We start from a nanobody, a single antibody domain of 122 residues, modelled against GldH, the gliding motility lipoprotein of Riemerella columbina. The structures are computed models, and each outcome is a computed change in binding, not one measured at the bench. Both chains are numbered sequentially from the first residue shown.

Target, GldH: MHKWWLWIIVVLGISCQQDAGEVQMRDVNNLWAKNQAQEFQLDIKDADVPKNLIFIIRNNQNYPYSNLFLIATLAQNGKPIKTDTLNYRLANPDGSWIGSGFGDTKEGWFQYKEYYQFPKNGIYTLSIKQGMRQDTLRGIEDIGIKIQTLTSK
Starting nanobody: QVQLQESGGGLVQAGGSLRLSCAASGRTSGIDEMGWFRQAPGKEREFVAAVHLIRGRTYNADSVKGRFTISRDNAKNTVSLQMNSLKPEDTAVYYCAALVFDLNNLRGTDYWGQGTQVTVSS

Here is the predicted structure of the unmutated complex.
Amino acid sequence: MHKWWLWIIVVLGISCQQDAGEVQMRDVNNLWAKNQAQEFQLDIKDADVPKNLIFIIRNNQNYPYSNLFLIATLAQNGKPIKTDTLNYRLANPDGSWIGSGFGDTKEGWFQYKEYYQFPKNGIYTLSIKQGMRQDTLRGIEDIGIKIQTLTSK
Amino acid sequence: QVQLQESGGGLVQAGGSLRLSCAASGRTSGIDEMGWFRQAPGKEREFVAAVHLIRGRTYNADSVKGRFTISRDNAKNTVSLQMNSLKPEDTAVYYCAALVFDLNNLRGTDYWGQGTQVTVSS
Repeated sequence: MHKWWLWIIVVLGISCQQDAGEVQMRDVNNLWAKNQAQEFQLDIKDADVPKNLIFIIRNNQNYPYSNLFLIATLAQNGKPIKTDTLNYRLANPDGSWIGSGFGDTKEGWFQYKEYYQFPKNGIYTLSIKQGMRQDTLRGIEDIGIKIQTLTSK
Repeated sequence: QVQLQESGGGLVQAGGSLRLSCAASGRTSGIDEMGWFRQAPGKEREFVAAVHLIRGRTYNADSVKGRFTISRDNAKNTVSLQMNSLKPEDTAVYYCAALVFDLNNLRGTDYWGQGTQVTVSS
């Protein structure tokens, strides 16, 4: 048993490893109010290592648009660092969904930040609001964030 | 590189029950959704049930709603399909499927098992 484990470690020592990264999801339950922020706490313990930040969007067949605007605010200690407005396409021109899923709900992964370096270790808050022109947005089931730590050498 | 192994298929009389199981192995860390499809002879493969592994939300085809229940058994990478009140039209090869996302494939990749036969006699 121990010998096989050691062999696996040796094989992985010379290449970039896939980062499993933590996924956090929030249920917006098909009724995402304009002023309802979905908040994620990000505990950054290795800020000197760059990260990819990925949004996860899960929509169902009731979503009436081809795109989704998101307003994302990253903050530390209650102080905003950055607010971004993002426009993600969820449907192809023919109306088919870009996301994947075995049932009616489709999931897509969307780049938010690439090779992002957090300013320092600590707890950050990522706040996400829908930016569509609707007081209550139907058809989004979940919104999530995945952080991938980019392992150098 | 996800391998899926189905088990639990067999012959059962109408009105009976079966429980299928599917174990995932290999690179399982990116598995996002697991589910069951079925294919009867001469017919297209059709969706049966799925579960989202992070959210736990389940989905069922209308044809099996109320009779089949998908759930996660034992480990997070093992799913089961409890099939109750079986009918002859449920006769098919049942395939386990897994949907895997990673940063090289933001739209996901499907993996499929080899299938297990379910036969419901009248």

The nanobody sits on strands and a loop of GldH, and its contacts fall into three areas. The first centers on the target's F102, which is covered by the binder's E33, F37, F47, A50, A97 and L99. The second is charged: the binder's R55 and R57 face the target's acids D27, E141 and D142, while H52 and Y59 reach the target's R58. In the third, the binder's third loop (CDR3) lays F101 and L106 against the target's W109, with L103 nearby on I54 and Q148.

The first design carries H52R + I54L, both in CDR2. H52 hydrogen-bonds to the target's R58 and E107, and I54 rests on V23. Engineered into the starting design, the pair is predicted to loosen binding. R52 forms a salt bridge with E107 but also lies close to R58, and L54 moves over to M25. Placing one arginine beside another is a likely cost, though the pair can't be split here. The starting design remains the best design so far.

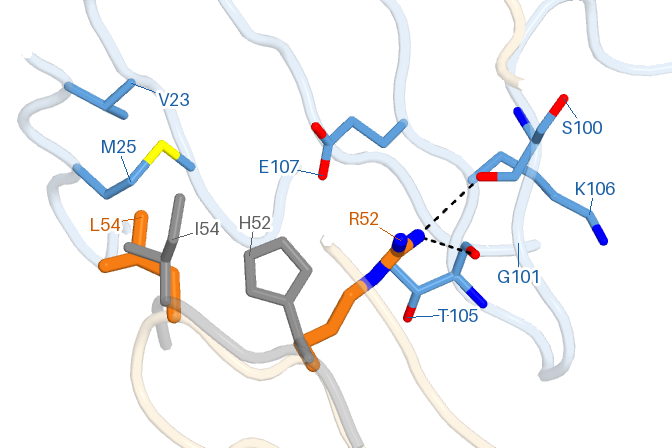
H52R + I54L, with the old side chains in gray, the new ones in orange and target residues including V23, M25, R58's neighbor E107 and S100 in blue. In every panel, a dashed line is a polar contact in that particular model; the text counts only contacts that most of the models share.

Next come L99D + L103F, two swaps in CDR3. L99 sits against the target's S100 and F102, and L103 against I54 and Q148. The double variant shows greatly reduced binding in the prediction, and it is dropped. The model gives no reliable placement for it, so there are no new contacts to read. An acid in place of a greasy leucine beside F102 is a plausible culprit, but L103F came along too.

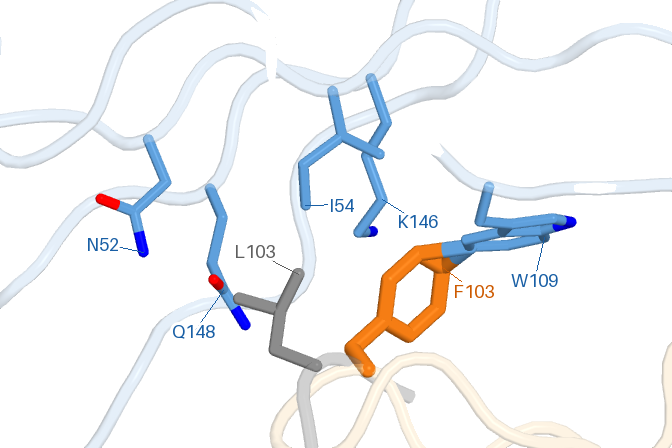
L103F beside the target's I54, W109 and Q148.

Now R55D + A97Y. R55 forms salt bridges with the target's D27 and D142 and also touches M25; the small A97 lies against F102. Status of this design: predicted affinity much diminished versus the best design so far, which stays in place. Again the modelled pose can't be trusted in detail. D55 would put a negative charge near two target acids, which probably hurts, but the bulk added by Y97 can't be ruled out.

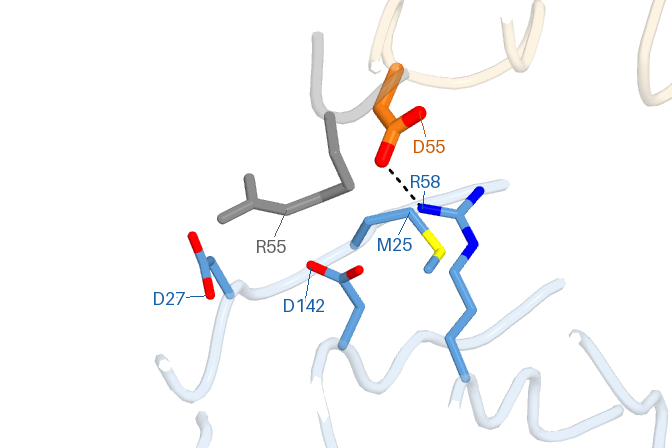
R55D near the target's M25, D27, R58 and D142.

A single swap follows: L103K, at the leucine resting on the target's I54 and Q148. The prediction makes this binder neither clearly tighter nor looser, so it isn't carried forward. K103 keeps its contact with Q148 and gives up I54. Lysine's long hydrocarbon stretch may make up for part of what leucine offered.

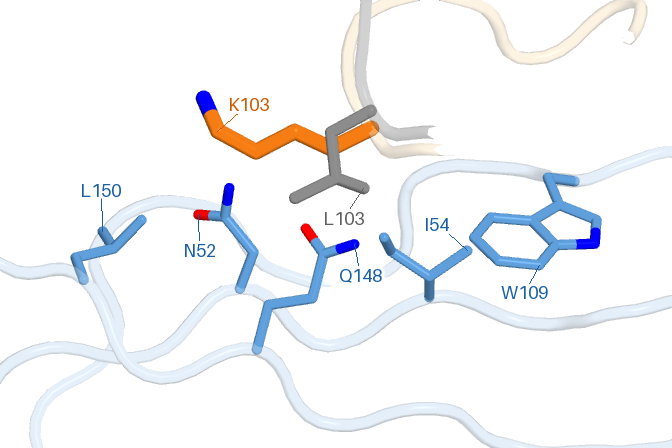
L103K near the target's I54, W109 and Q148.

E33Y changes CDR1. The side chain of E33 hydrogen-bonds to the backbone of the target's F102 and lies against its ring. As far as predicted binding goes, this swap is strongly detrimental, and the best design so far is unchanged. Y33 still covers F102 and gains hydrogen bonds to R58 and E107, but H52 loses its contacts with those same two residues and I54 leaves V23. The larger tyrosine probably crowds its neighbors.

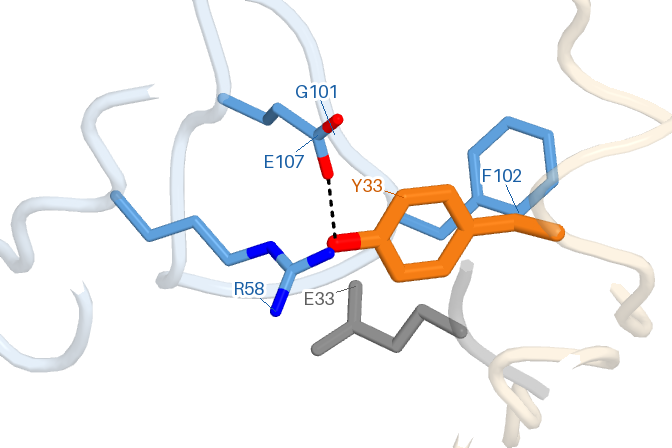
E33Y near the target's R58, F102 and E107.

F101S turns to the CDR3 phenylalanine that touches the target's E107 and W109. Engineered in, it is predicted to loosen binding, and we set it aside. S101 still touches W109, but L106 loses its backbone hydrogen bond with W109, and R107 loses its contacts with I98 and S100. Serine, small and polar, likely offers the tryptophan too little greasy surface.

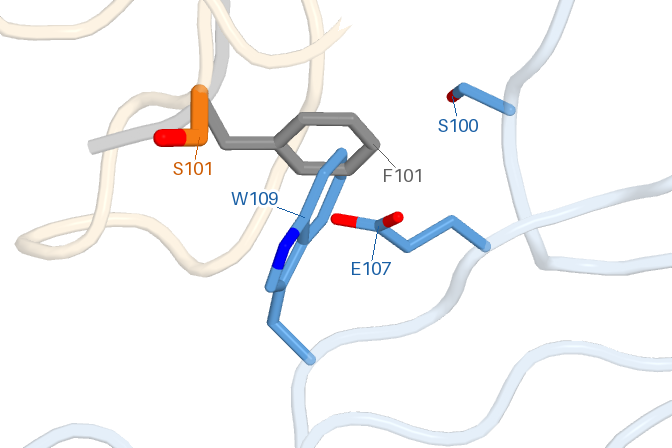
F101S near the target's S100, E107 and W109.

The same position returns in F101N + D102Q. D102 makes only slight contact with W109, so F101 is the main contact being replaced. The variant shows much reduced predicted binding and isn't kept. N101 hydrogen-bonds to E107 and stays on W109, while Q102 does no more than D102 did. A polar amide is probably a poor substitute for a greasy ring against tryptophan, though the swaps aren't separated.

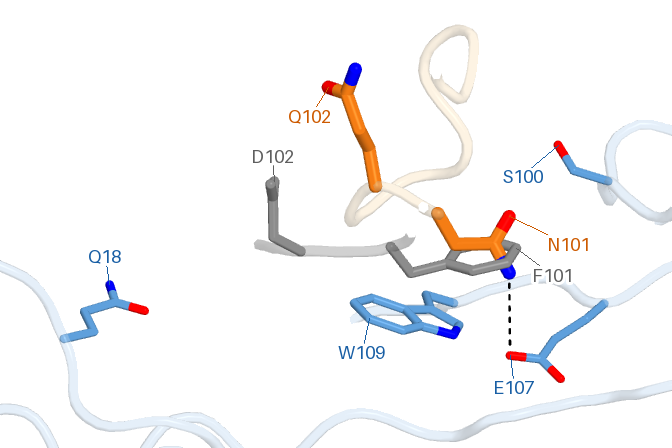
F101N + D102Q near the target's E107 and W109.

I54L now appears alone, at the CDR2 residue resting on the target's V23. Status: predicted affinity about the same as that of the best design so far, which stays as it was. L54 shifts to M25, and R55 loses its salt bridge with D27. One greasy side chain has replaced another of equal size. Since this swap is roughly neutral alone, H52R looks the likelier source of the loss when the two were paired.

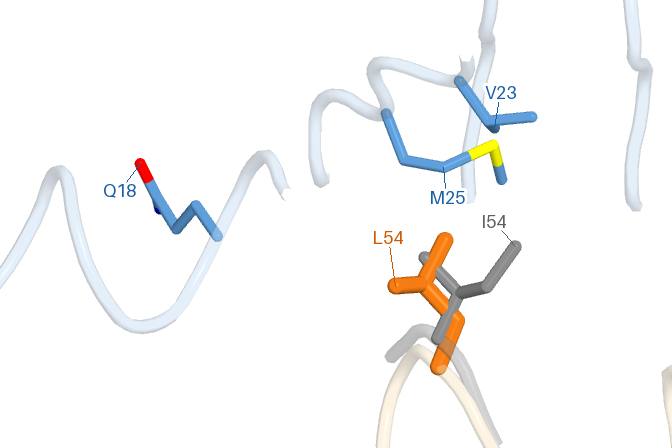
I54L near the target's V23 and M25.

F101L replaces the phenylalanine on E107 and W109 with another greasy residue. It likely makes a looser binder, by prediction, and it isn't carried forward. L101 holds W109 but not E107, L103 trades I54 for K146, and L106 again loses its backbone bond with W109. Greasiness at 101 doesn't seem to be enough by itself.

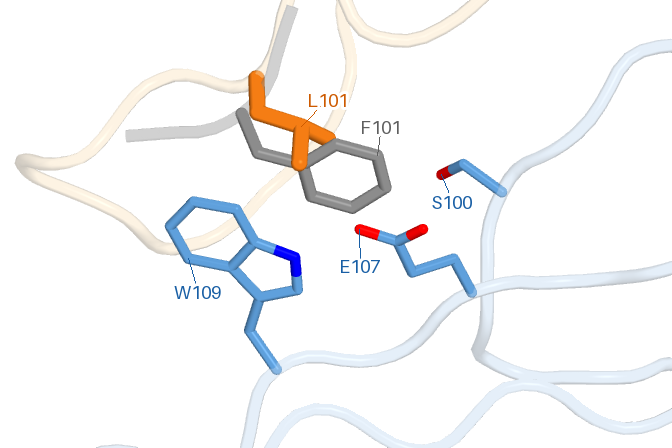
F101L near the target's S100, E107 and W109.

A98E + L106I is another CDR3 pair. A98 only grazes the target's F102; L106 lies on W109 and shares a backbone hydrogen bond with it. As far as predicted binding goes, the pair is severely detrimental, and it is rejected. I106 remains on W109 without the backbone bond, and E98 still only grazes F102. New contacts elsewhere, such as E33 with R58, don't rescue it. A charge set beside an aromatic ring may be part of the cost, but either swap could be responsible.

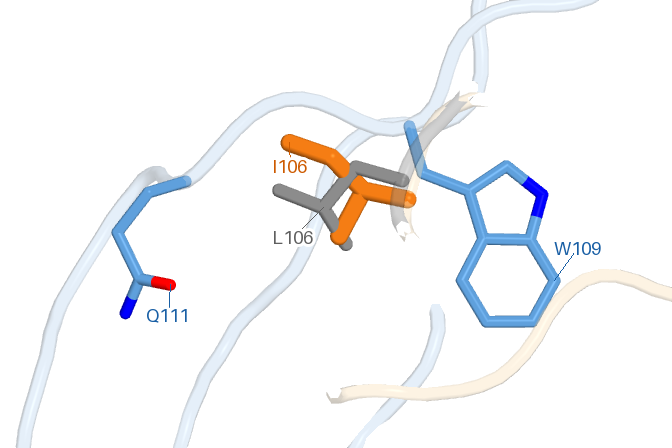
L106I near the target's W109 and Q111.

R57K + D102N pairs a charged CDR2 residue with a marginal CDR3 one. R57 forms salt bridges with the target's D27, E141 and D142 and sits close to the like-charged R58; D102 hardly meets W109. Engineered in together, the swaps are predicted to preserve binding, and the best design so far stands. K57 keeps all three salt bridges, which fits lysine carrying the same positive charge.

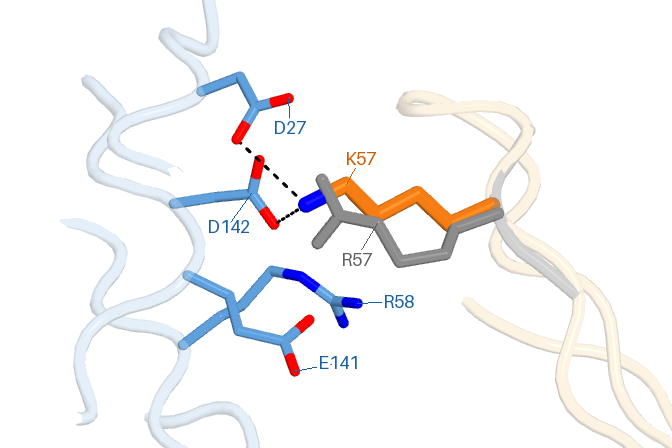
R57K near the target's D27, R58, E141 and D142.

A98D + F101E puts two acids into CDR3, at the alanine grazing F102 and the phenylalanine on E107 and W109. The variant shows greatly reduced predicted binding and is discarded. Its pose is too uncertain to interpret. E101 would bring a negative charge toward the target's E107, a likely problem, though D98 may contribute.

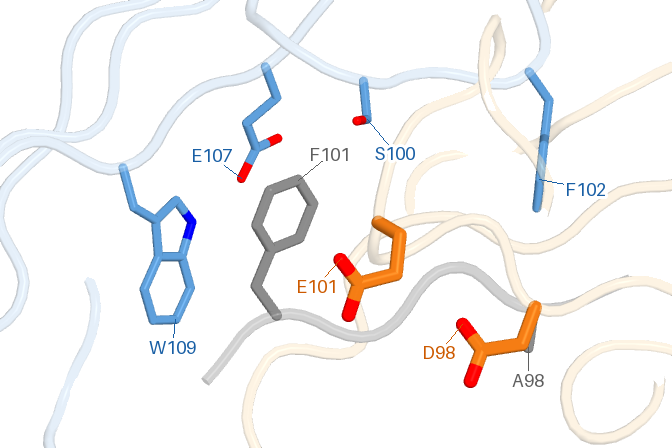
A98D + F101E, laid onto the earlier design's pose, near the target's F102, E107 and W109.

L106K tests the leucine that lies on W109 and bonds to its backbone. Status: predicted affinity retained, with no change to the best design so far. K106 keeps both contacts. The hydrocarbon part of lysine can probably cover the tryptophan while its charged end points to water.

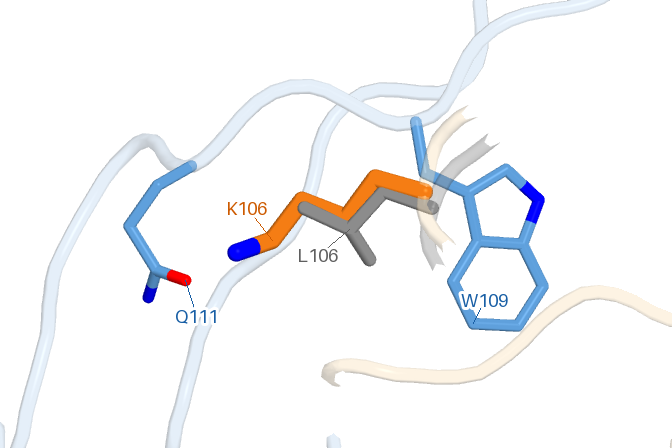
L106K near the target's W109 and Q111.

R55T removes the arginine that forms salt bridges with D27 and D142 and touches M25. It likely makes a tighter binder, by prediction, and becomes the best design so far, so T55 is carried forward. The contacts don't explain this, since T55 only grazes D142. Perhaps stripping water from the arginine costs about as much as its salt bridges return.

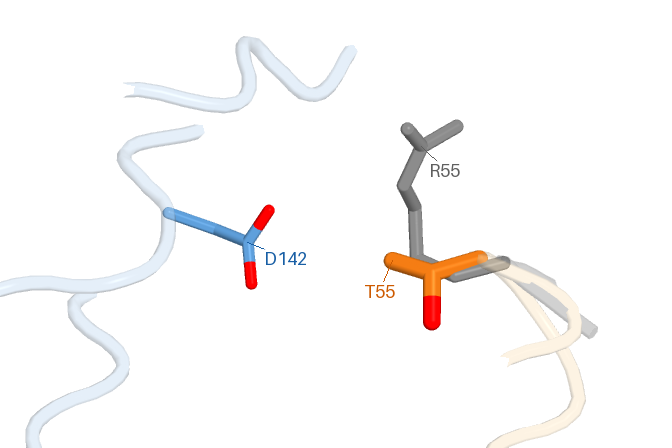
R55T near the target's D142, with the old binder laid onto the new pose.

Y59Q is built on that design. Y59 hydrogen-bonds to the target's R58 and lies on T105. As far as predicted binding goes, the swap is neutral, and Y59 stays. Q59 bonds instead to T105 and the backbone of D104, while R57 loses its salt bridge with E141. Glutamine can still hydrogen-bond, which may balance the lost ring.

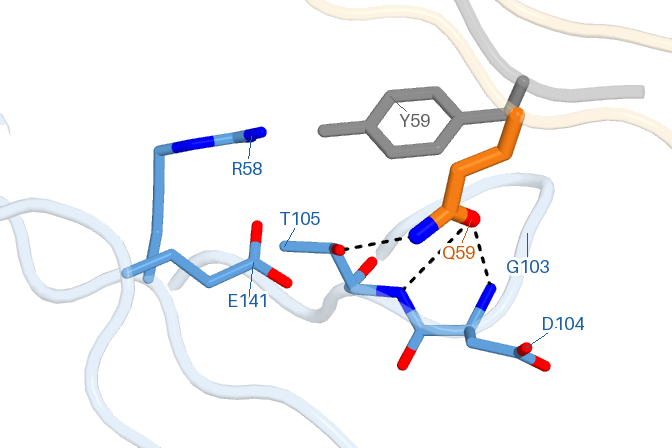
Y59Q near the target's R58, D104, T105 and E141.

T55R + R107Y restores the original arginine and changes a CDR3 residue that touches the target's I98 and bonds to S100 through its own backbone. Engineered in, the pair is predicted to preserve binding, and T55 and R107 both remain. R55 regains its salt bridges with D27 and D142, and Y107 adds contact with F110. The tyrosine may offset a cost of the returning arginine, but nothing here isolates it.

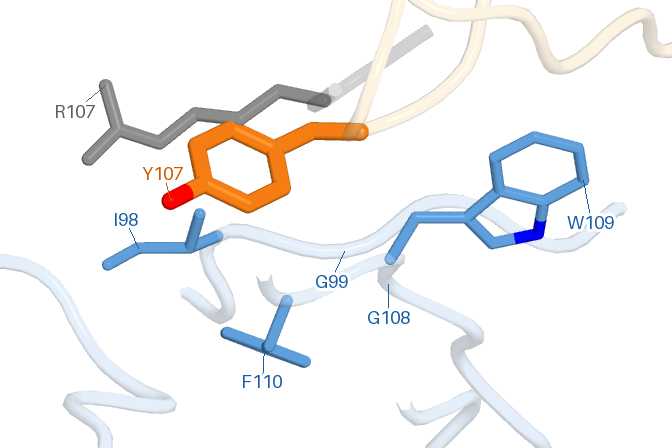
R107Y near the target's I98, W109 and F110.

F101G strips the side chain from the residue on E107 and W109. The variant shows much reduced predicted binding and is dropped. The whole pose shifts, G101 only brushes W109, and L103 moves onto the tryptophan. With no side chain, glycine gives W109 little to hold and likely leaves the loop more flexible.

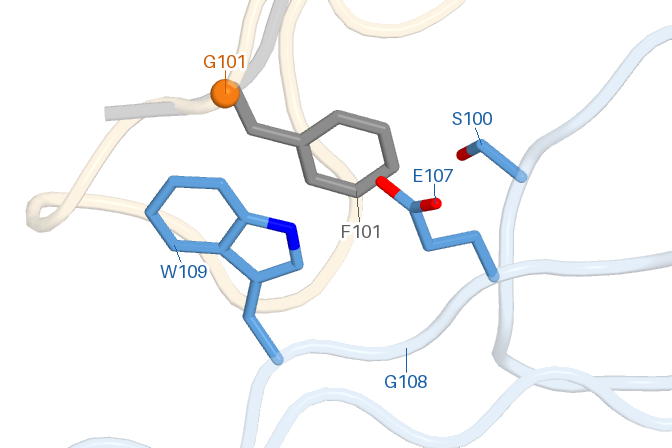
F101G near the target's S100, E107 and W109.

R57K + F101V joins a charge-preserving swap to a smaller greasy one. R57 bridges D27, E141 and D142 near R58; F101 touches E107 and W109. Status: predicted affinity improved over the best design so far, so both swaps are kept. K57 holds its three salt bridges. V101 stays on W109, L103 joins it there and also reaches K146, and N104 bonds to Q148, although L106 loses its backbone bond. Better sharing of W109 among greasy residues may help, but the pair leaves the credit undivided.

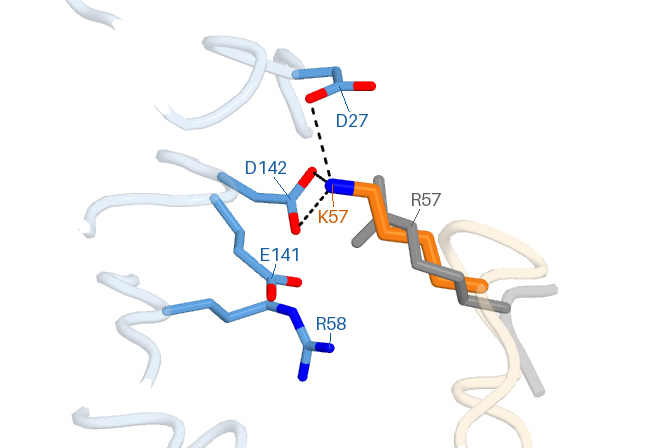
R57K near the target's D27, R58, E141 and D142.

This last design is the overall best, with a large predicted gain over the start. It carries R55T, R57K and F101V.

Final nanobody: QVQLQESGGGLVQAGGSLRLSCAASGRTSGIDEMGWFRQAPGKEREFVAAVHLITGKTYNADSVKGRFTISRDNAKNTVSLQMNSLKPEDTAVYYCAALVVDLNNLRGTDYWGQGTQVTVSS

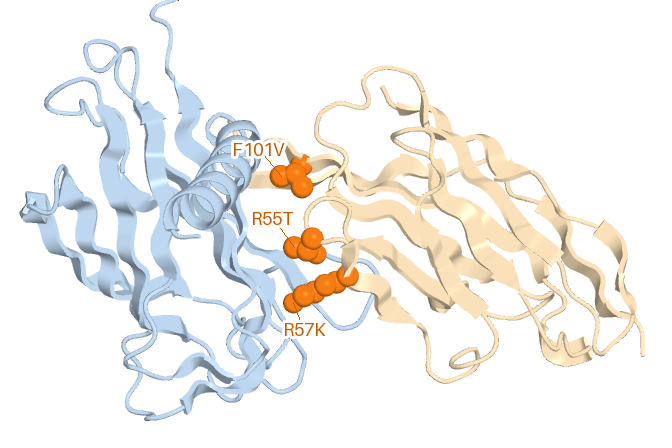
The whole final complex, with the target in pale blue, the binder in pale orange and the side chains that differ from the start as orange spheres.

What does this target want from a binder? Around F102, the predictions favor keeping the snug greasy cover of F37, F47, A50, A97 and L99, along with E33, whose side chain holds the F102 backbone; tyrosine at 33 costs a great deal. Acids at 98 or 99 appear only in pairs that fare badly, so they are best avoided, with some doubt about each one's share.

Facing D27, E141 and D142, position 57 suits a positive charge, and lysine serves as well as arginine in the contacts. Position 55 doesn't need one: threonine is predicted to do better than arginine, while aspartate appears only in a failed pair. At 52, histidine reaches both R58 and E107, and arginine looks risky. Position 54 accepts isoleucine or leucine, and 59 accepts tyrosine or glutamine.

Against W109, position 101 is the most sensitive. Serine, leucine and glycine all lose there, and asparagine and glutamate lose in pairs. Valine succeeds, but only alongside R57K, and why it should beat leucine remains unclear. Positions 103 and 106 are more forgiving, each tolerating lysine in place of leucine. The general lesson the predictions favor is to cover F102 and W109 with well-fitted greasy side chains, meet the acidic patch with one well-placed positive charge, and keep added acids away from both.